# Varying a minibinder against a cupin domain-containing protein

The target is a cupin domain-containing protein from Eubacteriales.

Target sequence: MTHKVNHFKDSTAVAFEEPKRTSFVQLTTKDGVPFGCGGCEIPPHCSNQNHVHDADEIIHVTEGELEFVFPSGTEVLGPRDVIYIPAGEWHQIFNRTDKPAYHTYVFSDPACTDLIIARYNQDK

Starting binder: SLTPIQLLIAVEKIPGIDQDDMIIMVRALNKAIKGSKEEFKKAQKEVKKILKKNGKEEEVNKLFSD

Modelled complex:
């Protein structure tokens, strides 16, 4: 195996309407790599759903400010901040600001990014 | 009848499920997505049991109707 590249312009953009956010899916099971990868843009005053997944997740916030809500409490992250979310921990991500925010995501299971696309296709 | 992926997405949307019980269902269905029809049958039994434990009999009837 050798390195794999997905340039952002080649990402698969899936724009969810409720809650409103856009995921840019970059690495999936089709790439034959052990991680799922991409990023998410969250518009001002928007969020994702409160959810859980059976994979570890690393999130790097690159733009704006995002509030991460867990059963145990909250964490506010801005550019260059990283959070680890273990498999099985419920979480929701809010943009409480008047500016768009962006974060990357890396899942320990590449099937997680396949599921982002599948959820989008079922929600249309 | 639903595929393993369709069932996973459907159960994720059900409100009022104990959070630990939800992760058990999610894990079972993720395994079934990668597995055989027999693994899916096992996951379906687990999902039915958990939904009933959480008072979701109507959802069971909708998701597993023949």
């Amino acid at each position: 195996m050798t390195h794999k590249v997905n340039h952002f312009k080649d990402s698969t953009a899936v724009a969810f309407e409720e809650p409103k956010r856009t995921s840019f899916v970059q690495l999936t099971t089709k790439d034959g790599v052990p991680f799922g990868c991409g990023g998410c843009e969250i518009p001002p005053h928007c969020s994702n759903q409160n959810h859980v997944h059976d994979a570890d997740e690393i999130i790097h916030v690159t733009e704006g400010e995002l509030e991460f809500v867990f059963p145990s409490g909250t964490e506010v992250l801005g550019p260059r901040d990283v959070i680890y979310i273990p498999a099985g921990e419920w979480h929701q991500i809010f943009n409480r600001t008047d500016k768009p925010a962006y974060h990357t995501y890396v899942f320990s299971d590449p099937a997680c990014t396949d599921l982002i696309i599948a959820r989008y296709n079922q929600d249309k | 009848s639903l595929t393993p992926i369709q069932l996973l997405i459907a159960v994720e949307k059900i409100p009022g499920i104990d959070q630990d019980d939800m992760i058990i269902m999610v894990r079972a269905l993720n395994k079934a997505i990668k597995g055989s029809k027999e693994e899916f049958k096992k996951a379906q039994k687990e999902v039915k049991k958990i939904l009933k434990k959480n008072g979701k009999e109507e959802e069971v009837n909708k998701l597993f109707s023949d």

All structures and binding outcomes here are computed predictions, and none has been checked by experiment.

## 1. I9L and Q19A

Together, I9L and Q19A are predicted to weaken binding sharply relative to the starting design, our initial reference. On the binder's first helix, Leu9 meets the same target residues as Ile9: Ala118, Arg119 and Gln122. On its second, Ala19 still touches target Trp90 but loses the backbone hydrogen bond that Gln19 shares with it. That loss may matter, though neither substitution is tested alone.

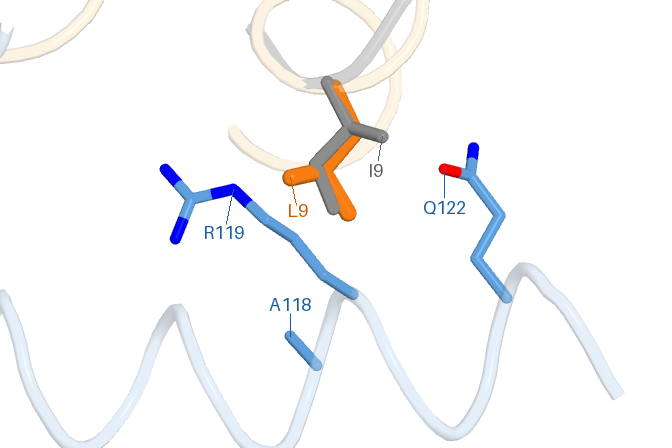
I9L beside target Ala118, Arg119 and Gln122, with the old side chain gray, the new one orange and target residues blue. Dashes in these pictures mark polar contacts in a single prediction; the description keeps to bonds found in a majority of the models.

## 2. E12A

E12A is predicted to weaken binding greatly. Glu12, on the binder's first helix, forms a salt bridge with target Arg119. Alanine has neither the charge nor the reach to do so, which may explain why this variant cannot be placed reliably on the target.

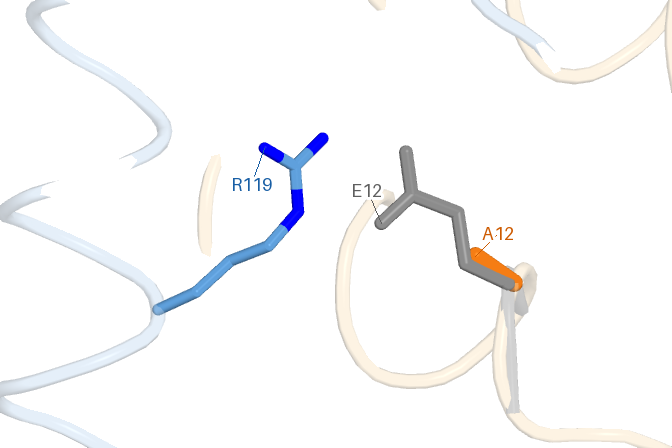
E12A near target Arg119, with the variant laid onto the reference pose.

## 3. Q6N and I9R

Predicted binding falls steeply with Q6N and I9R, and the binding position becomes uncertain. The binder's Gln6 only grazes target Gln122, whereas Ile9 nestles against Ala118, Arg119 and Gln122. Arginine at position 9 could repel Arg119, although the paired substitutions leave the cause open.

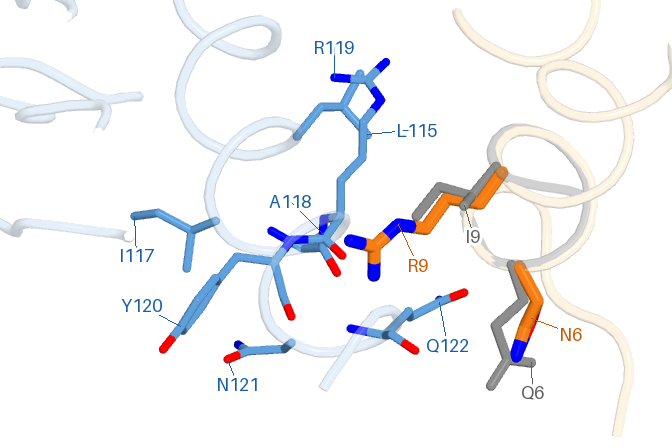
Q6N and I9R overlaid on the reference pose, near target Ala118, Arg119 and Gln122.

## 4. E12Y

With E12Y, binding is predicted to weaken substantially. Tyrosine can stack against arginine, but it lacks the negative charge that pairs the binder's Glu12 with target Arg119. No dependable arrangement emerges, suggesting that an aromatic ring is a poor replacement for that salt bridge.

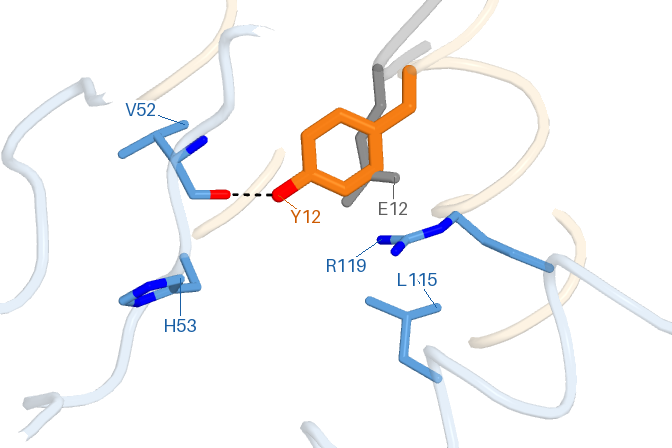
E12Y with target Val52, His53, Leu115 and Arg119.

## 5. E12D

E12D is predicted to weaken binding by a wide margin. The binder's Asp12 still forms the salt bridge to target Arg119, so the contacts alone do not explain the drop. Aspartate is one carbon shorter than glutamate and less favorable in helices, and either difference could contribute.

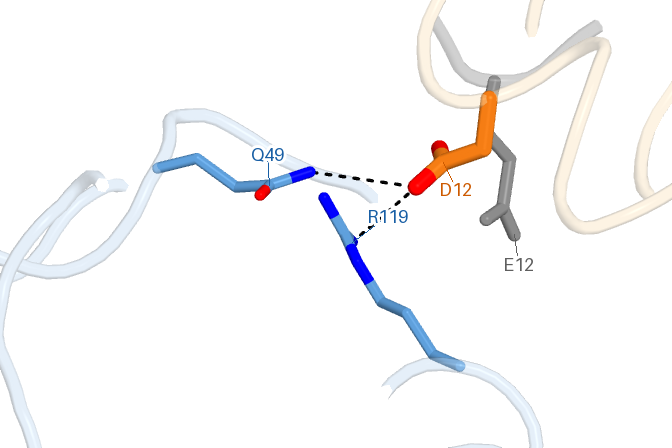
E12D alongside target Gln49 and Arg119.

## 6. M22L

Swapping in leucine with M22L is predicted to weaken binding severely and leaves the docking in doubt. Met22, on the binder's second helix, lies against target Trp90. Both side chains are hydrophobic, but flexible, unbranched methionine may follow the tryptophan ring in a way leucine cannot.

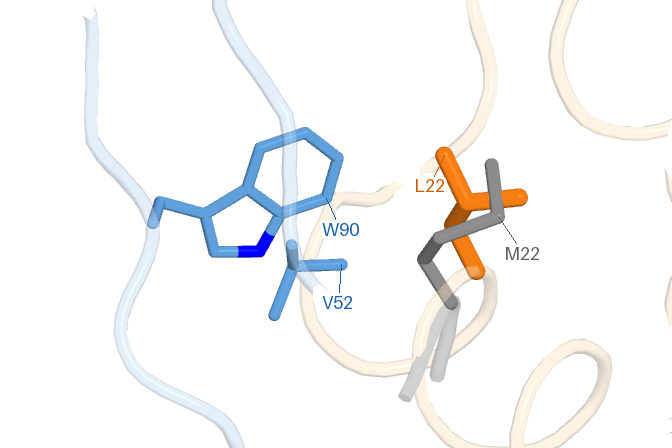
M22L next to target Val52 and Trp90.

## 7. E12N

For E12N, the prediction is much weaker binding, with no trustworthy placement. Asparagine can form hydrogen bonds but cannot reproduce the salt bridge from binder Glu12 to target Arg119. Taken with the alanine, tyrosine and aspartate variants, this suggests that both glutamate's charge and its length matter.

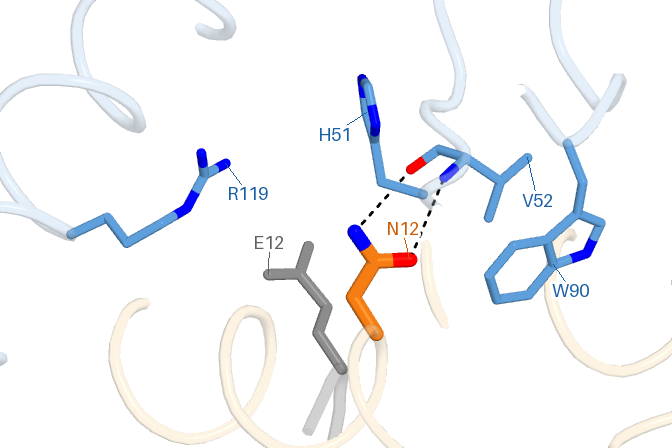
E12N among target His51, Val52, Trp90 and Arg119.

## 8. K13E and R27Y

Combining K13E with R27Y is predicted to weaken binding drastically, and the complex is poorly defined. In the reference, the binder's Lys13 and Arg27 form salt bridges with target Asp123 and Asp54, respectively. Glutamate brings a like charge toward Asp123, while tyrosine leaves Asp54 without its positive partner. Either could be responsible.

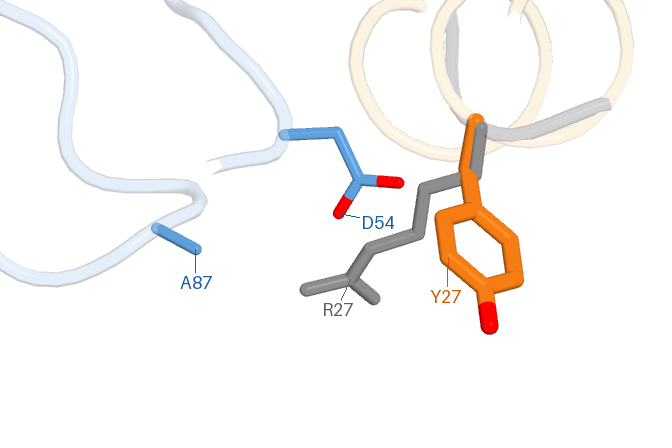
R27Y near target Asp54 and Ala87, with the variant superimposed on the reference pose.

## 9. L8I

A large loss of binding is predicted for L8I. Leu8, on the binder's first helix, rests against target Leu115, but the isoleucine variant finds no convincing fit. Isoleucine is the same size and branches closer to the backbone, so shape is the likely problem.

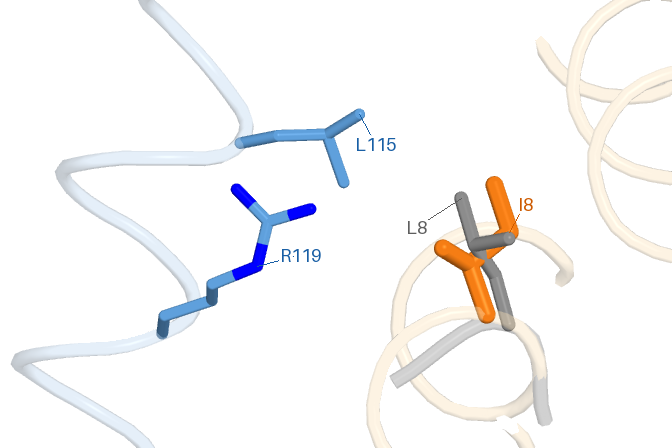
L8I beside target Leu115 and Arg119.

## 10. I23E and V26Y

The pair I23E and V26Y is predicted to weaken binding heavily, with an uncertain binding mode. On the binder's second helix, Ile23 sits against target Val52 and Gly88, while Val26 just brushes Asp54. A charge at the nonpolar contact or crowding by tyrosine could account for the result.

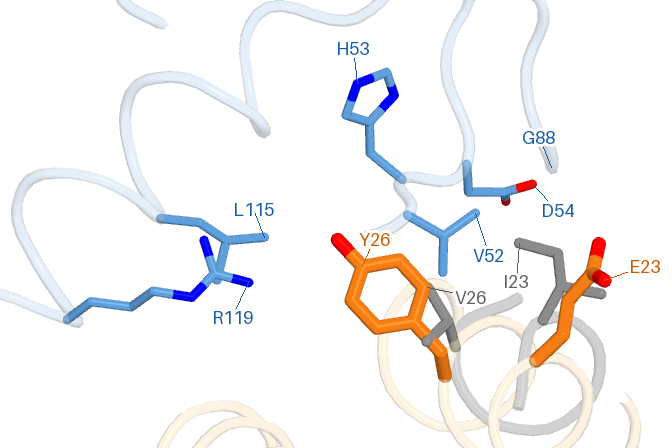
I23E and V26Y near target Val52, His53, Asp54 and Gly88.

## 11. Q19K

Q19K leaves predicted binding essentially unchanged, and the reference stays. Like Gln19, the binder's Lys19 lies along target Trp90 and shares a backbone hydrogen bond with it. A long side chain seems able to serve here even when its tip changes.

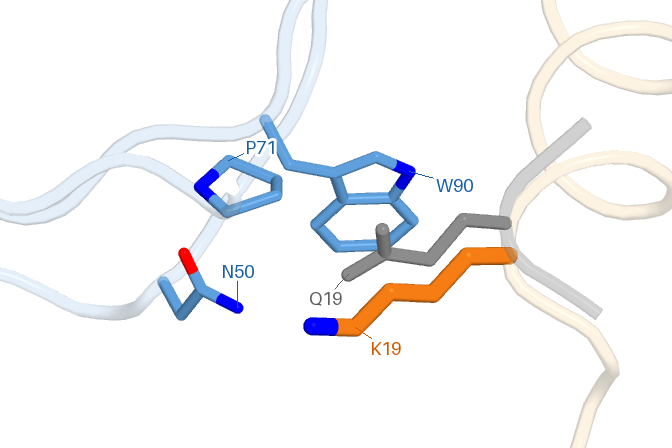
Q19K with target Asn50, Pro71 and Trp90.

## 12. I9V and K13P

Introducing I9V and K13P is predicted to weaken binding considerably. The binder's Val9 keeps the contacts with target Ala118, Arg119 and Gln122, but Pro13 gives up the Asp123 salt bridge and finds no lasting partner. Proline may also distort the first helix, though the smaller valine could share the blame.

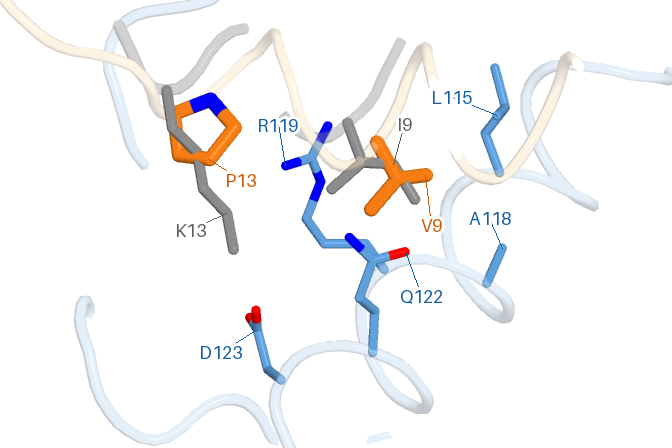
I9V and K13P facing target Ala118, Arg119, Gln122 and Asp123.

## 13. K13M

Binding is predicted to hold about level with K13M, which is not carried forward. The binder loses its salt bridge to target Asp123, and Met13 only skims Gln49. The bridge therefore looks dispensable, and its loss alone is unlikely to explain the variants containing K13E or K13P.

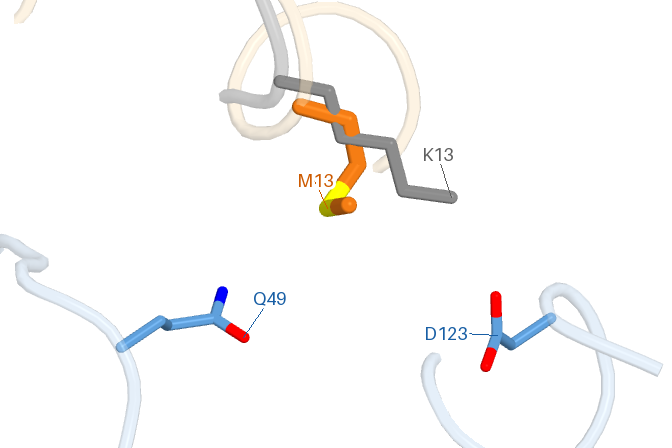
K13M shown with target Gln49 and Asp123.

## 14. I23V

I23V is predicted to strengthen binding and becomes the reference. The binder's Val23 retains contact with target Val52 and Gly88. Farther along the helix, binder Asn30 now touches target Asp54 and hydrogen-bonds to Asp109. Trimming one carbon may let the second helix settle more closely.

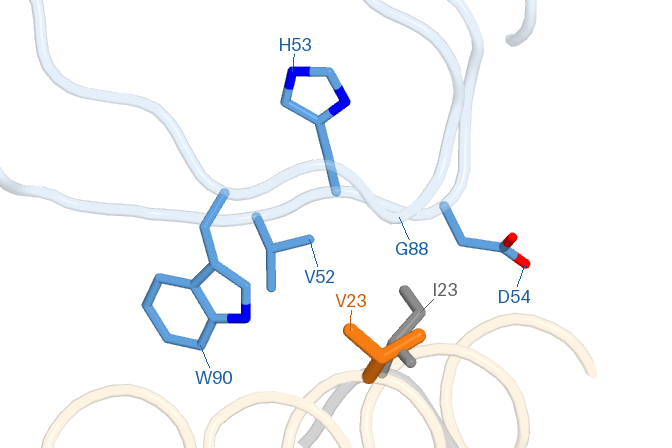
I23V among target Val52, His53, Asp54, Gly88 and Trp90.

## 15. L8Y

Adding L8Y is predicted to strengthen binding relative to the I23V reference, and both substitutions are kept. Tyr8 preserves the contact with target Leu115, which the binder's Ile9 and Ile33 now also reach, while binder Lys34 gains packing against target Asp109. Like leucine, tyrosine has no branch next to the backbone, and its broad ring may help seat both helices.

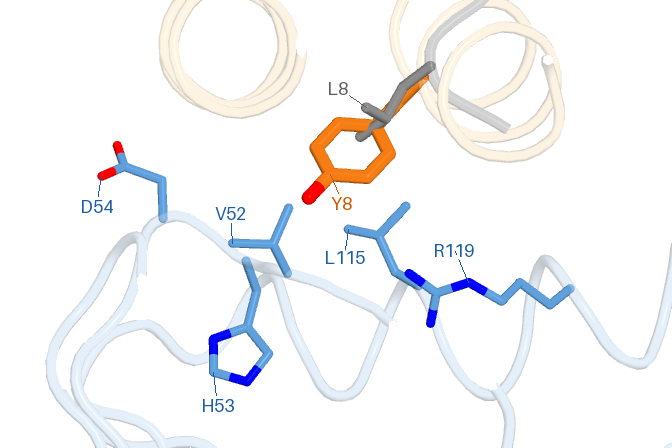
L8Y near target Val52, His53, Asp54, Leu115 and Arg119.

## 16. I5T and N30M

With I5T and N30M, binding is predicted to strengthen, making this variant the reference. The binder's Thr5, like Ile5, makes only glancing contact with target Leu115 and Ala118. Met30 trades Asn30's hydrogen bond to target Asp109 for hydrophobic contact with Ala111. That exchange is a plausible source of the gain, but it is not isolated.

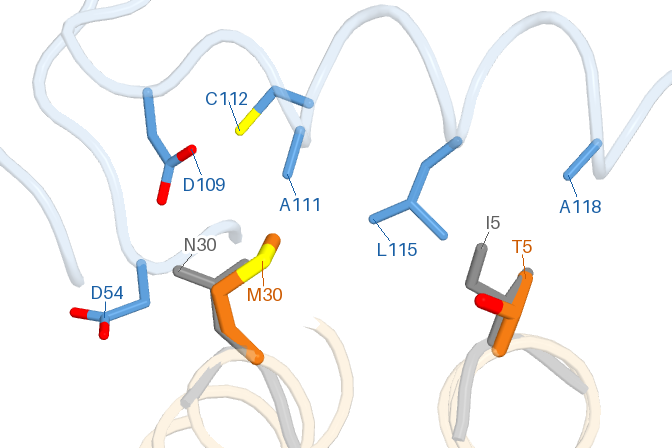
I5T and N30M near target Asp109, Ala111, Leu115 and Ala118.

## 17. R27N

R27N is predicted to weaken binding, so Arg27 stays. The binder's Asn27 still touches target Asp54 but cannot form the salt bridge, and binder Ile33 loses contact with target Leu115. Arginine's charge and reach probably help anchor the second helix.

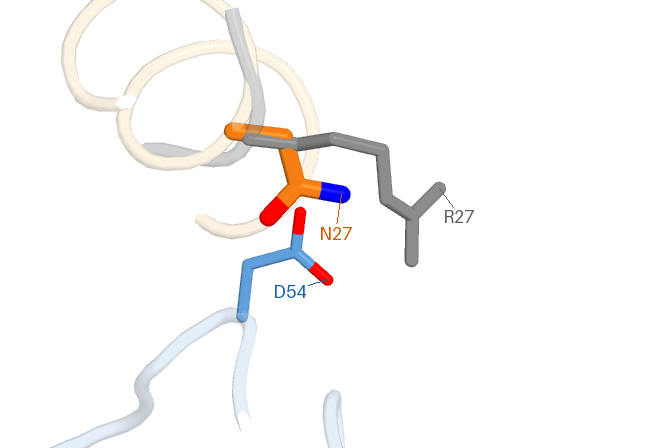
R27N opposite target Asp54.

## 18. V23L and M30I

V23L with M30I makes little difference to predicted binding, and neither is kept. The binder's Leu23 touches target Gly88 but no longer Val52, while Ile30 maintains the Ala111 contact. Binder Ile33 again parts from target Leu115, so that contact does not appear essential. This pair of hydrophobic replacements seems to be tolerated.

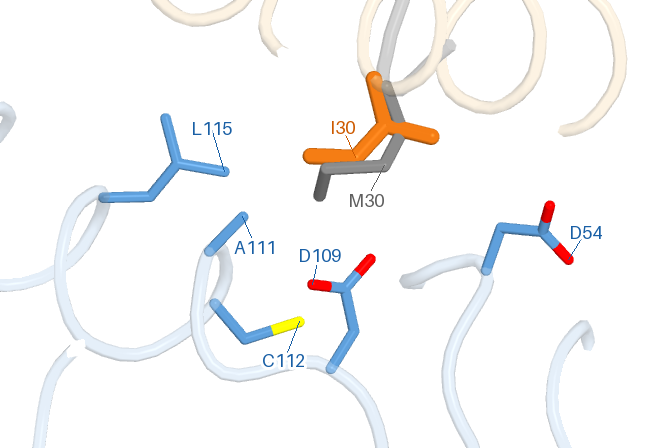
M30I among target Asp54, Asp109, Ala111, Cys112 and Leu115.

## 19. Q19E and V26I

No appreciable change in binding is predicted for Q19E and V26I, and the reference stands. The binder's Glu19 keeps both the packing and the backbone hydrogen bond with target Trp90. Position 26 stays marginal, its light contact moving from target Val52 to Asp54. Alongside Q19K, this suggests that charge matters little at position 19.

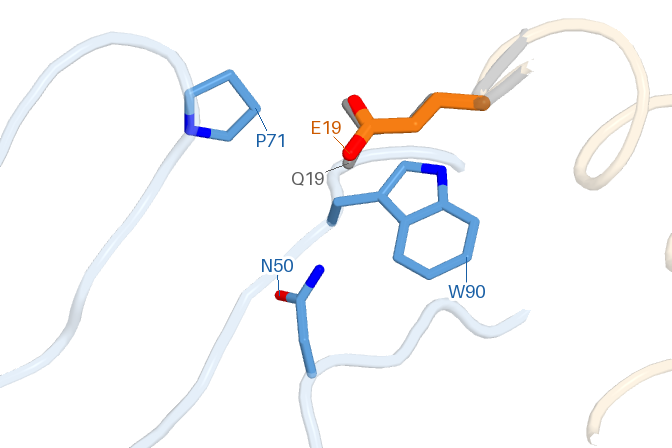
Q19E with target Asn50, Pro71 and Trp90.

## What this target wants from a binder

The best design overall is variant 16, carrying I5T, L8Y, I23V and N30M. Its interface is modelled with confidence, and it is predicted to bind far more strongly than the starting design.

Final binder: SLTPTQLYIAVEKIPGIDQDDMVIMVRALMKAIKGSKEEFKKAQKEVKKILKKNGKEEEVNKLFSD

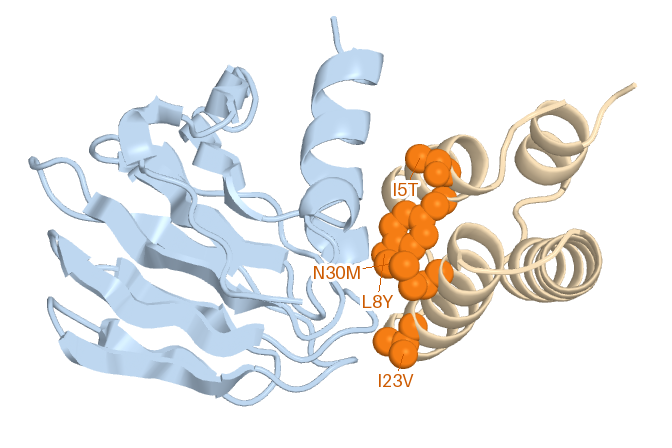
The final complex, with the target pale blue, the binder pale orange and side chains that differ from the start as orange spheres.

On the binder's first helix, the predictions favor tyrosine at position 8 against target Leu115, and glutamate at 12 paired with Arg119. Isoleucine at 9 is the safest choice against Ala118, Arg119 and Gln122, although its replacements appear only in pairs. Position 13 can do without its salt bridge to Asp123.

On the second helix, they favor methionine at 22 and a long side chain at 19, both against target Trp90, with compact valine at 23 beside Val52 and Gly88. A hydrophobic residue at 30 appears to suit Ala111. Positive charges face the target's aspartates: Arg27 pairs with Asp54, and Lys34, which is never varied, with Asp109.

The predictions argue against replacing the binder's Glu12 or removing the charge at 27 and, less directly, against proline in the first helix or like charges facing each other. Conservative swaps also call for caution, since L8I, E12D and M22L are each predicted to weaken binding sharply.